Engineer: The target is the probable Fe(2+)-trafficking protein of Francisella tularensis subsp. holarctica.

Target sequence: MTKVFCKKYHQELDAIPFQPLPGELGKKIHNEISNKAWQAWLAHQTILINEYRLNLIEPKAKEFLKEEMYKFLFEGKEEKPEQFSEI

Starting minibinder: MDEETIDIIITAIEIVLYIIQYFLWAIMDDDDDDGDLSDEEKARLIERALRMQEDALEAKRKFERLKKKKD

Folding the sequences together gives this model.
């Protein structure tokens, strides 16, 4: 299992096993983001798509999703799973 | 079901999620309008991929809960 120093969690964690999306952003994510962070983003992405009713054919929806991905993974937008009430 | 089997299942689900995401972004980044896929075909593929992702995430949460019950 390959390790990366995850920029979201600031610790060495299991890497994403292969490049998660094409292009330069995908390479950056693969090199700098852990599997744990990527899986958390997928849960957040689903929420965003459903809450904003995104139609991903539209260029604006694609741009919005890409911007939110970058913010979530690299800019420390707060993901608060443990700070919400325990279910 | 033992913890090792649960871990294998969770790993398999995560692999499915990686494949879905790569496919989804490849479709969304396709600026080629040469006629291989219409916008309606792309929309259908995207919708199916998103449904599969939601189902996979739900299944993963269920197996993660099973793992925590083993304390």
């Amino acid at each position: 299992m390959t390790k990366v120093f995850c920029k979201k969690y600031h610790q060495e964690l299991d890497a994403i096993p292969f490049q998660p999306l094409p292009g330069e952003l995908g390479k950056k994510i693969h090199n700098e983001i852990s599997n744990k962070a990527w899986q958390a983003w997928l849960a957040h992405q689903t929420i965003l798509i459903n809450e904003y009713r995104l139609n991903l054919i539209e260029p604006k929806a694609k741009e919005f999703l890409k911007e939110e991905m970058y913010k979530f993974l690299f800019e420390g937008k707060e993901e608060k799973p443990e700070q919400f009430s325990e279910i | 079901m033992d913890e090792e089997t649960i871990d294998i299942i969770i790993t398999a689900i995560e692999i499915v999620l990686y494949i879905i995401q790569y496919f989804l972004w490849a479709i969304m980044d396709d600026d080629d309008d040469d006629g291989d896929l219409s916008d309606e075909e792309k929309a259908r593929l995207i919708e199916r991929a998103l449904r599969m992702q939601e189902d996979a995430l739900e299944a993963k949460r269920k197996f993660e809960r099973l793992k925590k019950k083993k304390d």

Analyst: Every structure and binding effect discussed here is a computed prediction, not a measurement.

Engineer: The first candidate swaps Y to V at position 18 and K to V at position 60. Binder Y18 lies against target I16, P17, F18 and W38 and hydrogen-bonds to N35; binder K60 bonds to target Q39. Is this a better binder?

Analyst: No, they are predicted to be on par, so the start remains the working design. V18 touches target F18 and P20, and both hydrogen bonds go. The large ring appears dispensable.

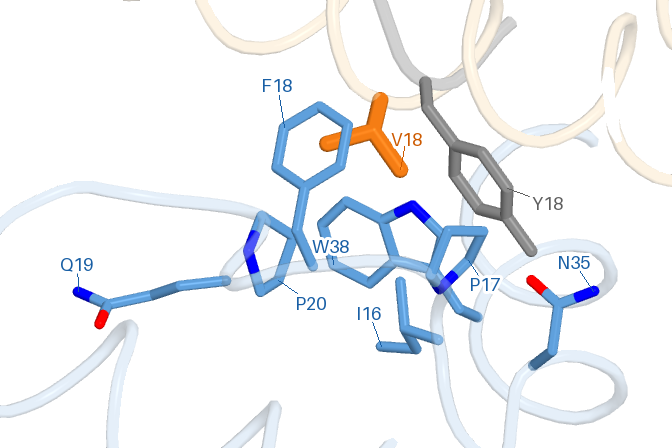
Y to V at position 18, with the old side chain gray, the new one orange, and target residues including F18, P20 and W38 blue. Here and below, any dashes link polar atoms that lie close in one sampled model; the description keeps to bonds found in a majority of the models.

Engineer: Take I to N at position 15, Y to T at 18 and A to K at 26. Only the tyrosine has steady target contacts. Does this bind less or more avidly?

Analyst: More avidly, by prediction, and it becomes the working design. T18 meets target F18 and P20 and hydrogen-bonds to W38 and Q39. Binder K26 reaches target P22, while N15 grazes P17 and F18. A broader hold along that loop may help, though no swap is isolated.

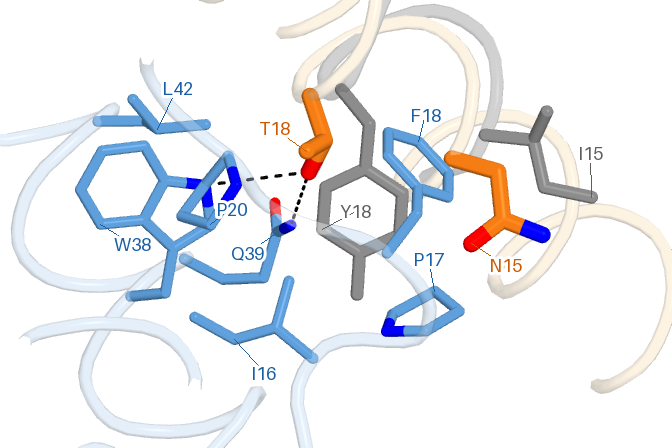
Y to T at position 18 and I to N at 15, with target F18, W38 and Q39.

Engineer: Do E to L at position 14, L to T at 17 and I to M at 46 hurt or help? E14 hydrogen-bonds to target N35 and Q39, L17 grazes Q39 and L42, and I46 touches L56 and I57.

Analyst: They hurt predicted binding badly. L14 rests on target Q39 and L42, T17 has no steady partner, and M46 keeps only L56. Leucine's inability to bond with the N35 amide may contribute.

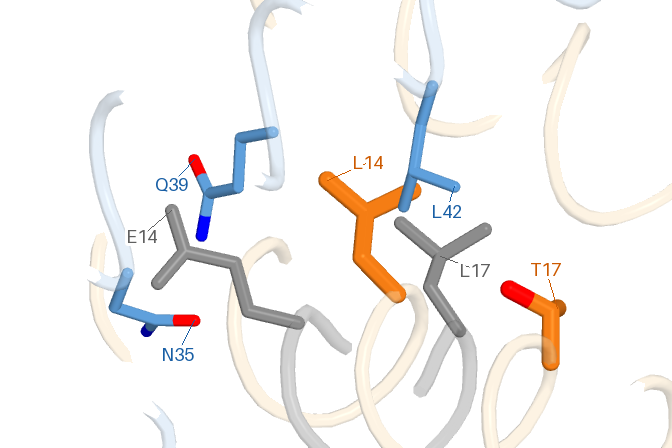
E to L at position 14 and L to T at 17, with target N35, Q39 and L42.

Engineer: Consider I to V at position 19, Q to R at 21, D to K at 29 and K to V at 60. On the target, I19 touches F18, Q21 meets W38 and L42 and bonds to Q45, D29 salt-bridges K62, and K60 grazes Q39. Stickier?

Analyst: No, it is predicted to be far less sticky. V19 and R21 keep those partners, V60 has none, and the salt bridge goes. Placing lysine near target K62, or arginine among hydrophobic residues, could be costly.

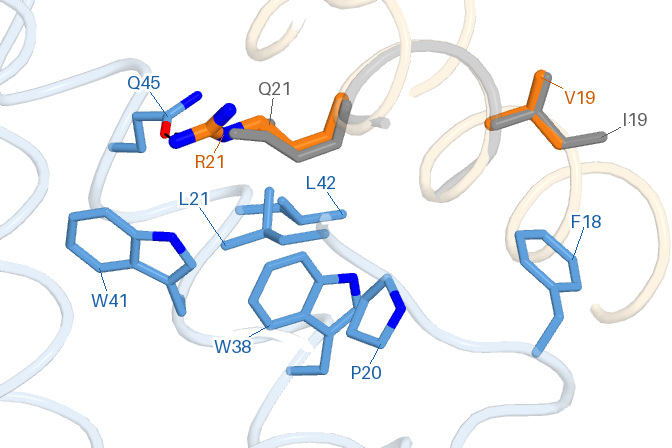
Q to R at position 21 and I to V at 19, with target F18, W38 and Q45.

Engineer: Is affinity lost or gained with I to A at position 19, D to N at 29 and L to F at 57? The originals contact target F18, K62, and A43 plus T46, respectively.

Analyst: Neither, as computed. A19 still reaches target F18, N29 grazes K62, and F57 lies on L42 and A43. The salt bridge seems optional.

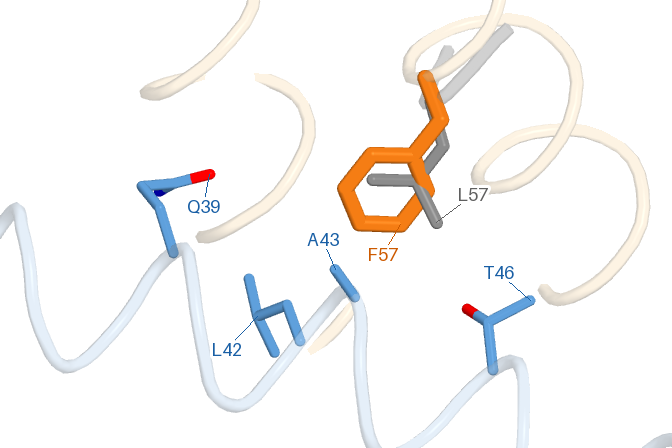
L to F at position 57, with target L42, A43 and T46.

Engineer: Would Q to M at position 21, Y to M at 22 and K to Q at 60 disrupt binding? Q21 bonds to target Q45, Y22 covers Q19 through P22, and K60 grazes Q39.

Analyst: Yes, predicted binding weakens. M21 adds packing but loses the bond to target Q45, M22 reaches only F18 and P20, and Q60 stays marginal. The lost bond or reduced loop coverage may matter.

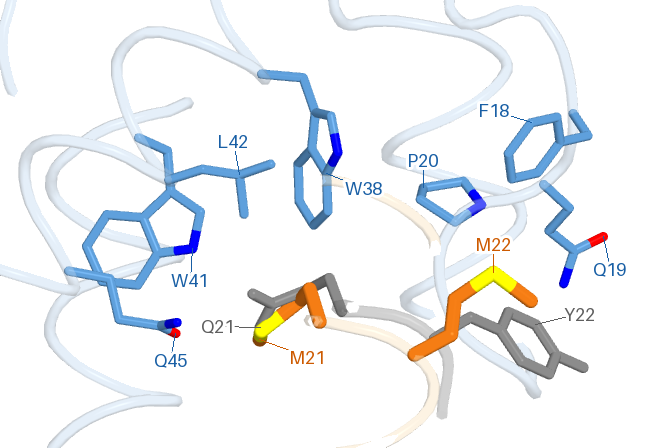
Q to M at position 21 and Y to M at 22, with target F18, P20 and Q45.

Engineer: Do E to M at position 14, K to S at 42 and E to G at 54 make a better binder? E14 bonds to target N35 and Q39, K42 touches I57, and E54 touches T46.

Analyst: No, a much poorer one in the prediction. M14 touches target Q39 without either bond, while S42 and G54 lose contact. Glycine may also loosen the binder's second helix.

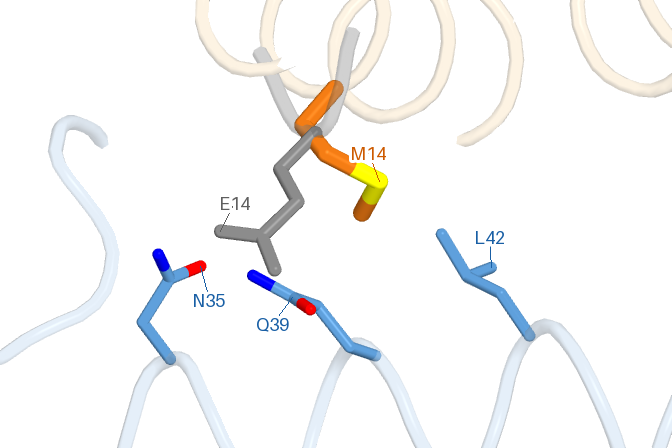
E to M at position 14, with target N35, Q39 and L42.

Engineer: Take L to E at position 17 and M to F at 28. L17 skims target Q39 and L42; M28 touches L56 and K62, with a backbone hydrogen bond to the latter. Less or more avid?

Analyst: Less avid, as modelled. E17 remains peripheral, and F28 keeps the packing without the bond. Binder T18 and Q53 also lose bonds, perhaps outweighing one gained by K60.

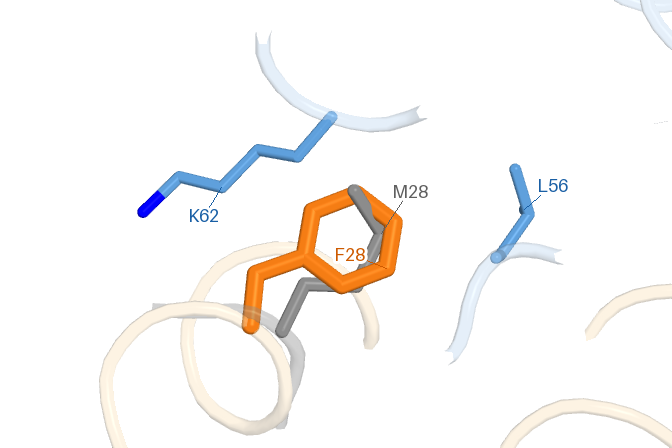
M to F at position 28, with target L56 and K62.

Engineer: Do Q to N at position 21 and D to V at 31 hurt or help? Q21 contacts target W38, L42 and Q45; D31, in the binder's loop, has no steady partner.

Analyst: They help predicted binding, and both enter the working design. N21 keeps target L42 and the Q45 bond, V31 brushes I57, and binder W25 gains a bond to Q45. The shorter amide may fit better, but credit cannot be divided.

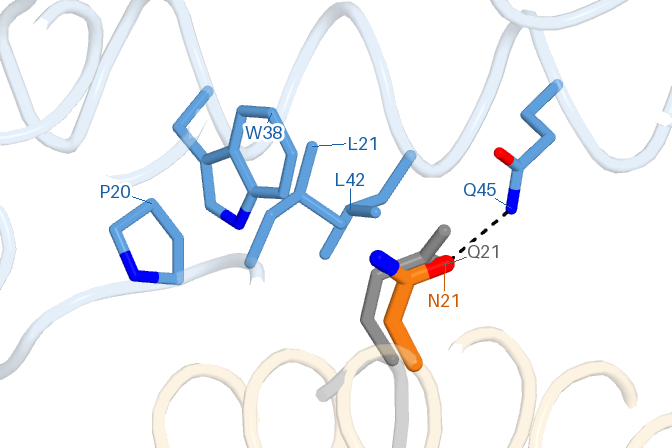
Q to N at position 21, with target W38, L42 and Q45.

Engineer: Is it stickier with E to V at position 14, T to V at 18 and E to R at 54? All three hydrogen-bond to the target: E14 to N35 and Q39, T18 to W38 and Q39, E54 to N50.

Analyst: No, it is expected to be less sticky. V14 touches target Q39, V18 meets I16, F18 and P20, and R54 skims T46 and N50. Losing those bonds together is a plausible cause.

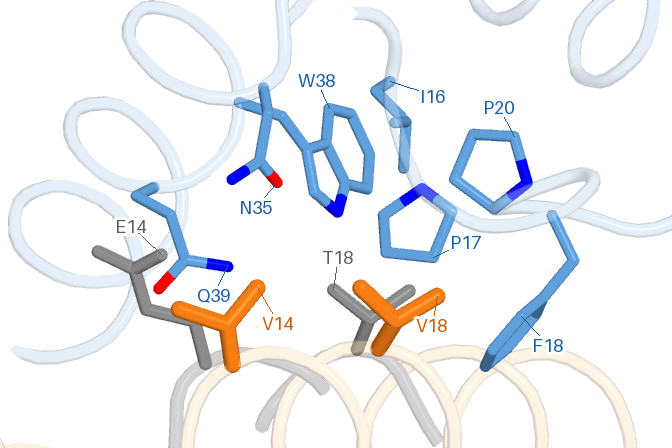
T to V at position 18 and E to V at 14, with target F18, N35 and Q39.

Engineer: Consider Y to Q at position 22, A to V at 43, E to R at 54 and K to H at 60. Y22 covers target Q19 through P22, A43 touches I57, E54 contacts T46 and N50, and K60 grazes Q39. Affinity lost or gained?

Analyst: Neither is predicted. Q22 meets target F18 and P20 and bonds to the Q19 backbone, possibly offsetting faded contacts at the other swapped positions.

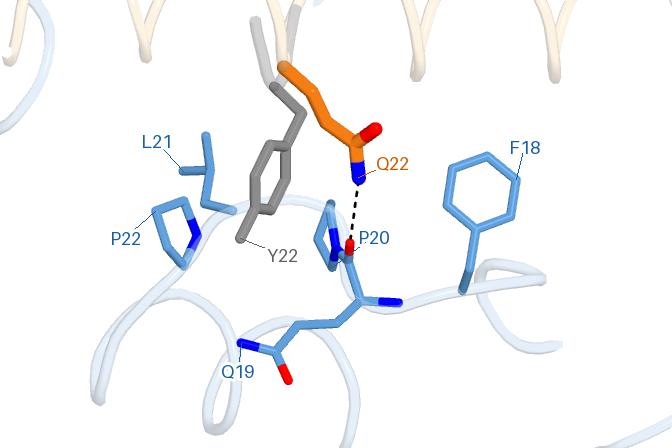
Y to Q at position 22, with target F18, Q19 and P20.

Engineer: Would T to W at position 18, N to Y at 21, L to R at 24 and I to L at 46 disrupt binding? T18 bonds to target W38 and Q39, and N21 to Q45; L24 and I46 touch L56.

Analyst: Yes, severely, by prediction. W18 loses both bonds, and R24 trades target L56 for a Q45 bond. Y21 adds contacts, including a bond to target W41, and L46 keeps its partners. So much bulk may crowd the interface.

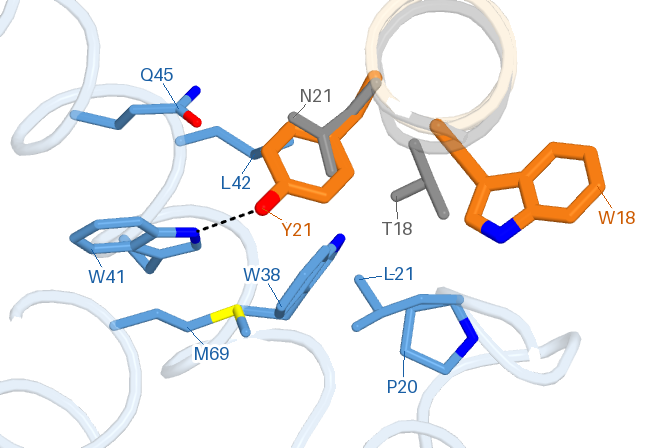
T to W at position 18 and N to Y at 21, with target W38, W41 and Q45.

Engineer: Do I to Y at position 19, N to I at 21 and Q to W at 53 make a better binder? I19 touches target F18, N21 bonds to Q45, and Q53 skims Q45 and T46.

Analyst: No, a far poorer one, as computed. Y19 keeps target F18, I21 touches L42, and W53 meets L42 and Q45. Target Q45 loses its bonds to binder positions 21 and 25, possibly leaving its amide unsatisfied.

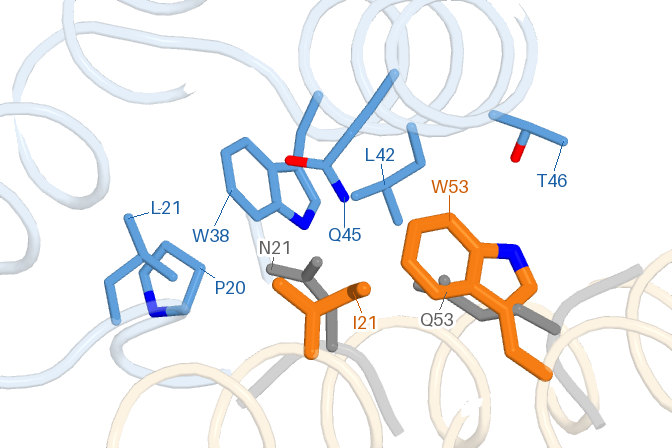
N to I at position 21 and Q to W at 53, with target L42 and Q45.

Engineer: Take I to A at position 19, L to P at 45, A to L at 49 and A to L at 59. Only I19 has a steady partner, target F18. Less or more avid?

Analyst: Equally avid in the prediction. A19 retains target F18, and the others stay off the interface. Even proline, usually a helix breaker, appears tolerated here.

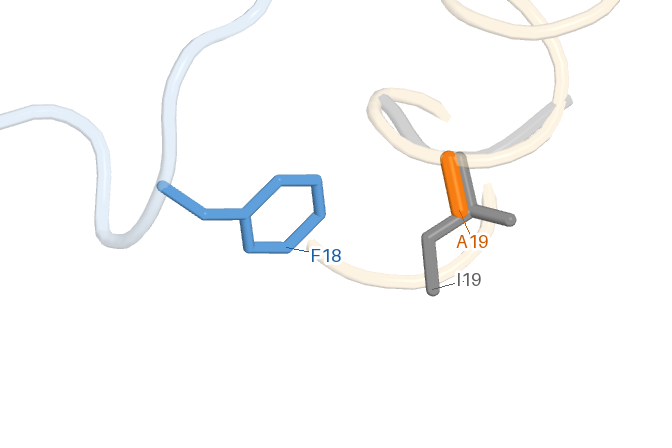
I to A at position 19, with target F18.

Engineer: Do I to A at position 19, D to N at 29, D to A at 30 and D to G at 32 hurt or help? I19 touches target F18 and D29 salt-bridges K62; the others lack steady contacts.

Analyst: They help modelled binding, and all enter the working design. A19 keeps target F18, N29 hydrogen-bonds to K62, and binder V31 settles against I57. A30 and G32 still lack partners. Thinning this acidic stretch may ease repulsion within the binder; contacts alone hardly explain the gain.

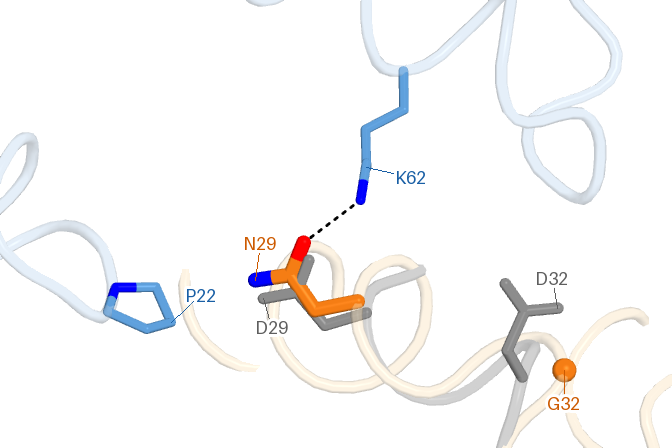
D to N at position 29 and D to G at 32, with target P22 and K62.

Engineer: Consider E to V at position 14, W to D at 25, M to Y at 28 and Q to F at 53. E14 bonds to target N35 and Q39; W25 nestles among L21, K62, L65, K66 and M69; M28 touches L56; Q53 grazes Q45. Stickier?

Analyst: No, far less sticky by prediction, and the binder cannot be reliably placed. Putting a charge in tryptophan's largely hydrophobic seat is a likely contributor.

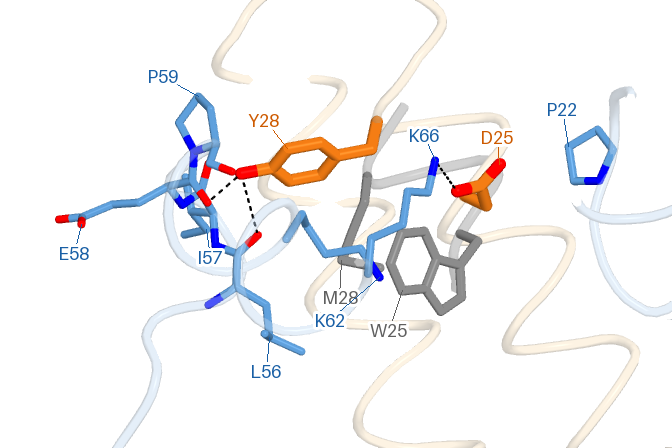
W to D at position 25 and M to Y at 28, with target L56, K62 and K66.

Engineer: Is affinity lost or gained with E to A at position 40 and Q to T at 53? E40 has no steady partner, and Q53 grazes target Q45.

Analyst: Neither, as modelled. A40 stays clear and T53 brushes target T46, suggesting both positions are peripheral.

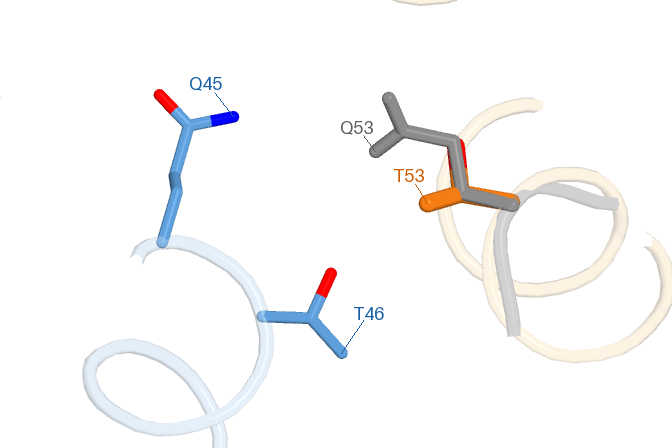
Q to T at position 53, with target Q45 and T46.

Engineer: Would Q to T at position 53 disrupt binding alongside A to L at 49, which is off the interface?

Analyst: No, predicted binding looks undisturbed. T53 again skims target T46, and L49 finds no partner, so the added bulk probably goes unused.

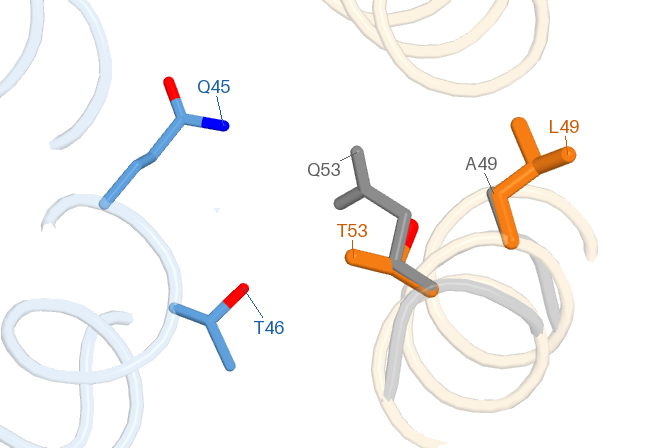
Q to T at position 53 and A to L at 49, with target Q45 and T46.

Engineer: Do T to I at position 18 and D to A at 55 make a better binder? T18 touches target F18 and P20 and bonds to W38 and Q39; D55 lacks steady contacts.

Analyst: No, they are predicted to be on par. I18 spreads over target I16, P17, F18 and P20, and A55 stays clear. That packing, with new bonds from binder Q53 and K60, may compensate for threonine's bonds.

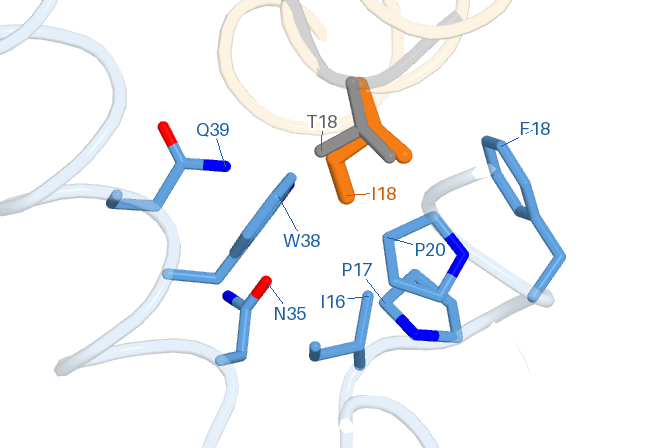
T to I at position 18, with target I16, P17, F18 and P20.

Engineer: Which design is best overall?

Analyst: The working design, predicted to bind far better than the start. It carries N15, T18, A19, N21, K26, N29, A30, V31 and G32.

Final sequence: MDEETIDIIITAIENVLTAINYFLWKIMNAVGDDGDLSDEEKARLIERALRMQEDALEAKRKFERLKKKKD

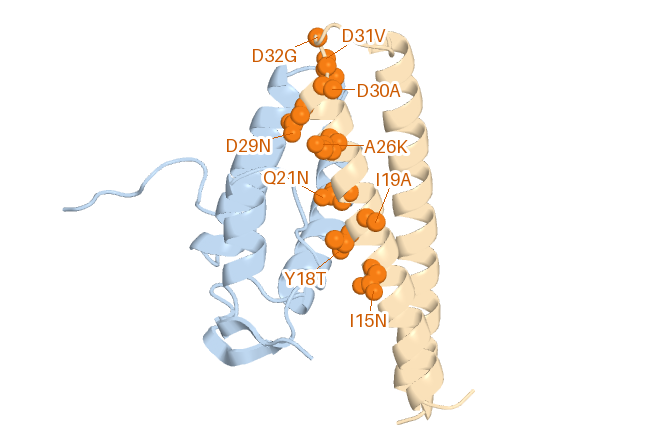
The final complex, with the target pale blue, the binder pale orange, and side chains differing from the start as orange spheres.

Engineer: What does this target want from a binder?

Analyst: The swaps come in groups, so individual preferences are inferred. The predictions favor a first helix with polar partners for the target's amides: E14 for N35 and Q39, and a short amide at 21 for Q45. Position 18 suits threonine or isoleucine against the target's F18 and P20 loop, and 22 accepts tyrosine or glutamine. They also favor keeping hydrophobic contacts: binder W25 against target L21, L65 and M69, and binder L24, M28, V31, I46 and L50 around target L56 and I57. Neutral N29 suffices opposite target K62, within a less acidic stretch.

They disfavor candidates with hydrophobic replacements at 14, bulky or nonpolar residues at 21, lysine at 29, a charge at 24 or 25, or aromatic rings at 28 or 53.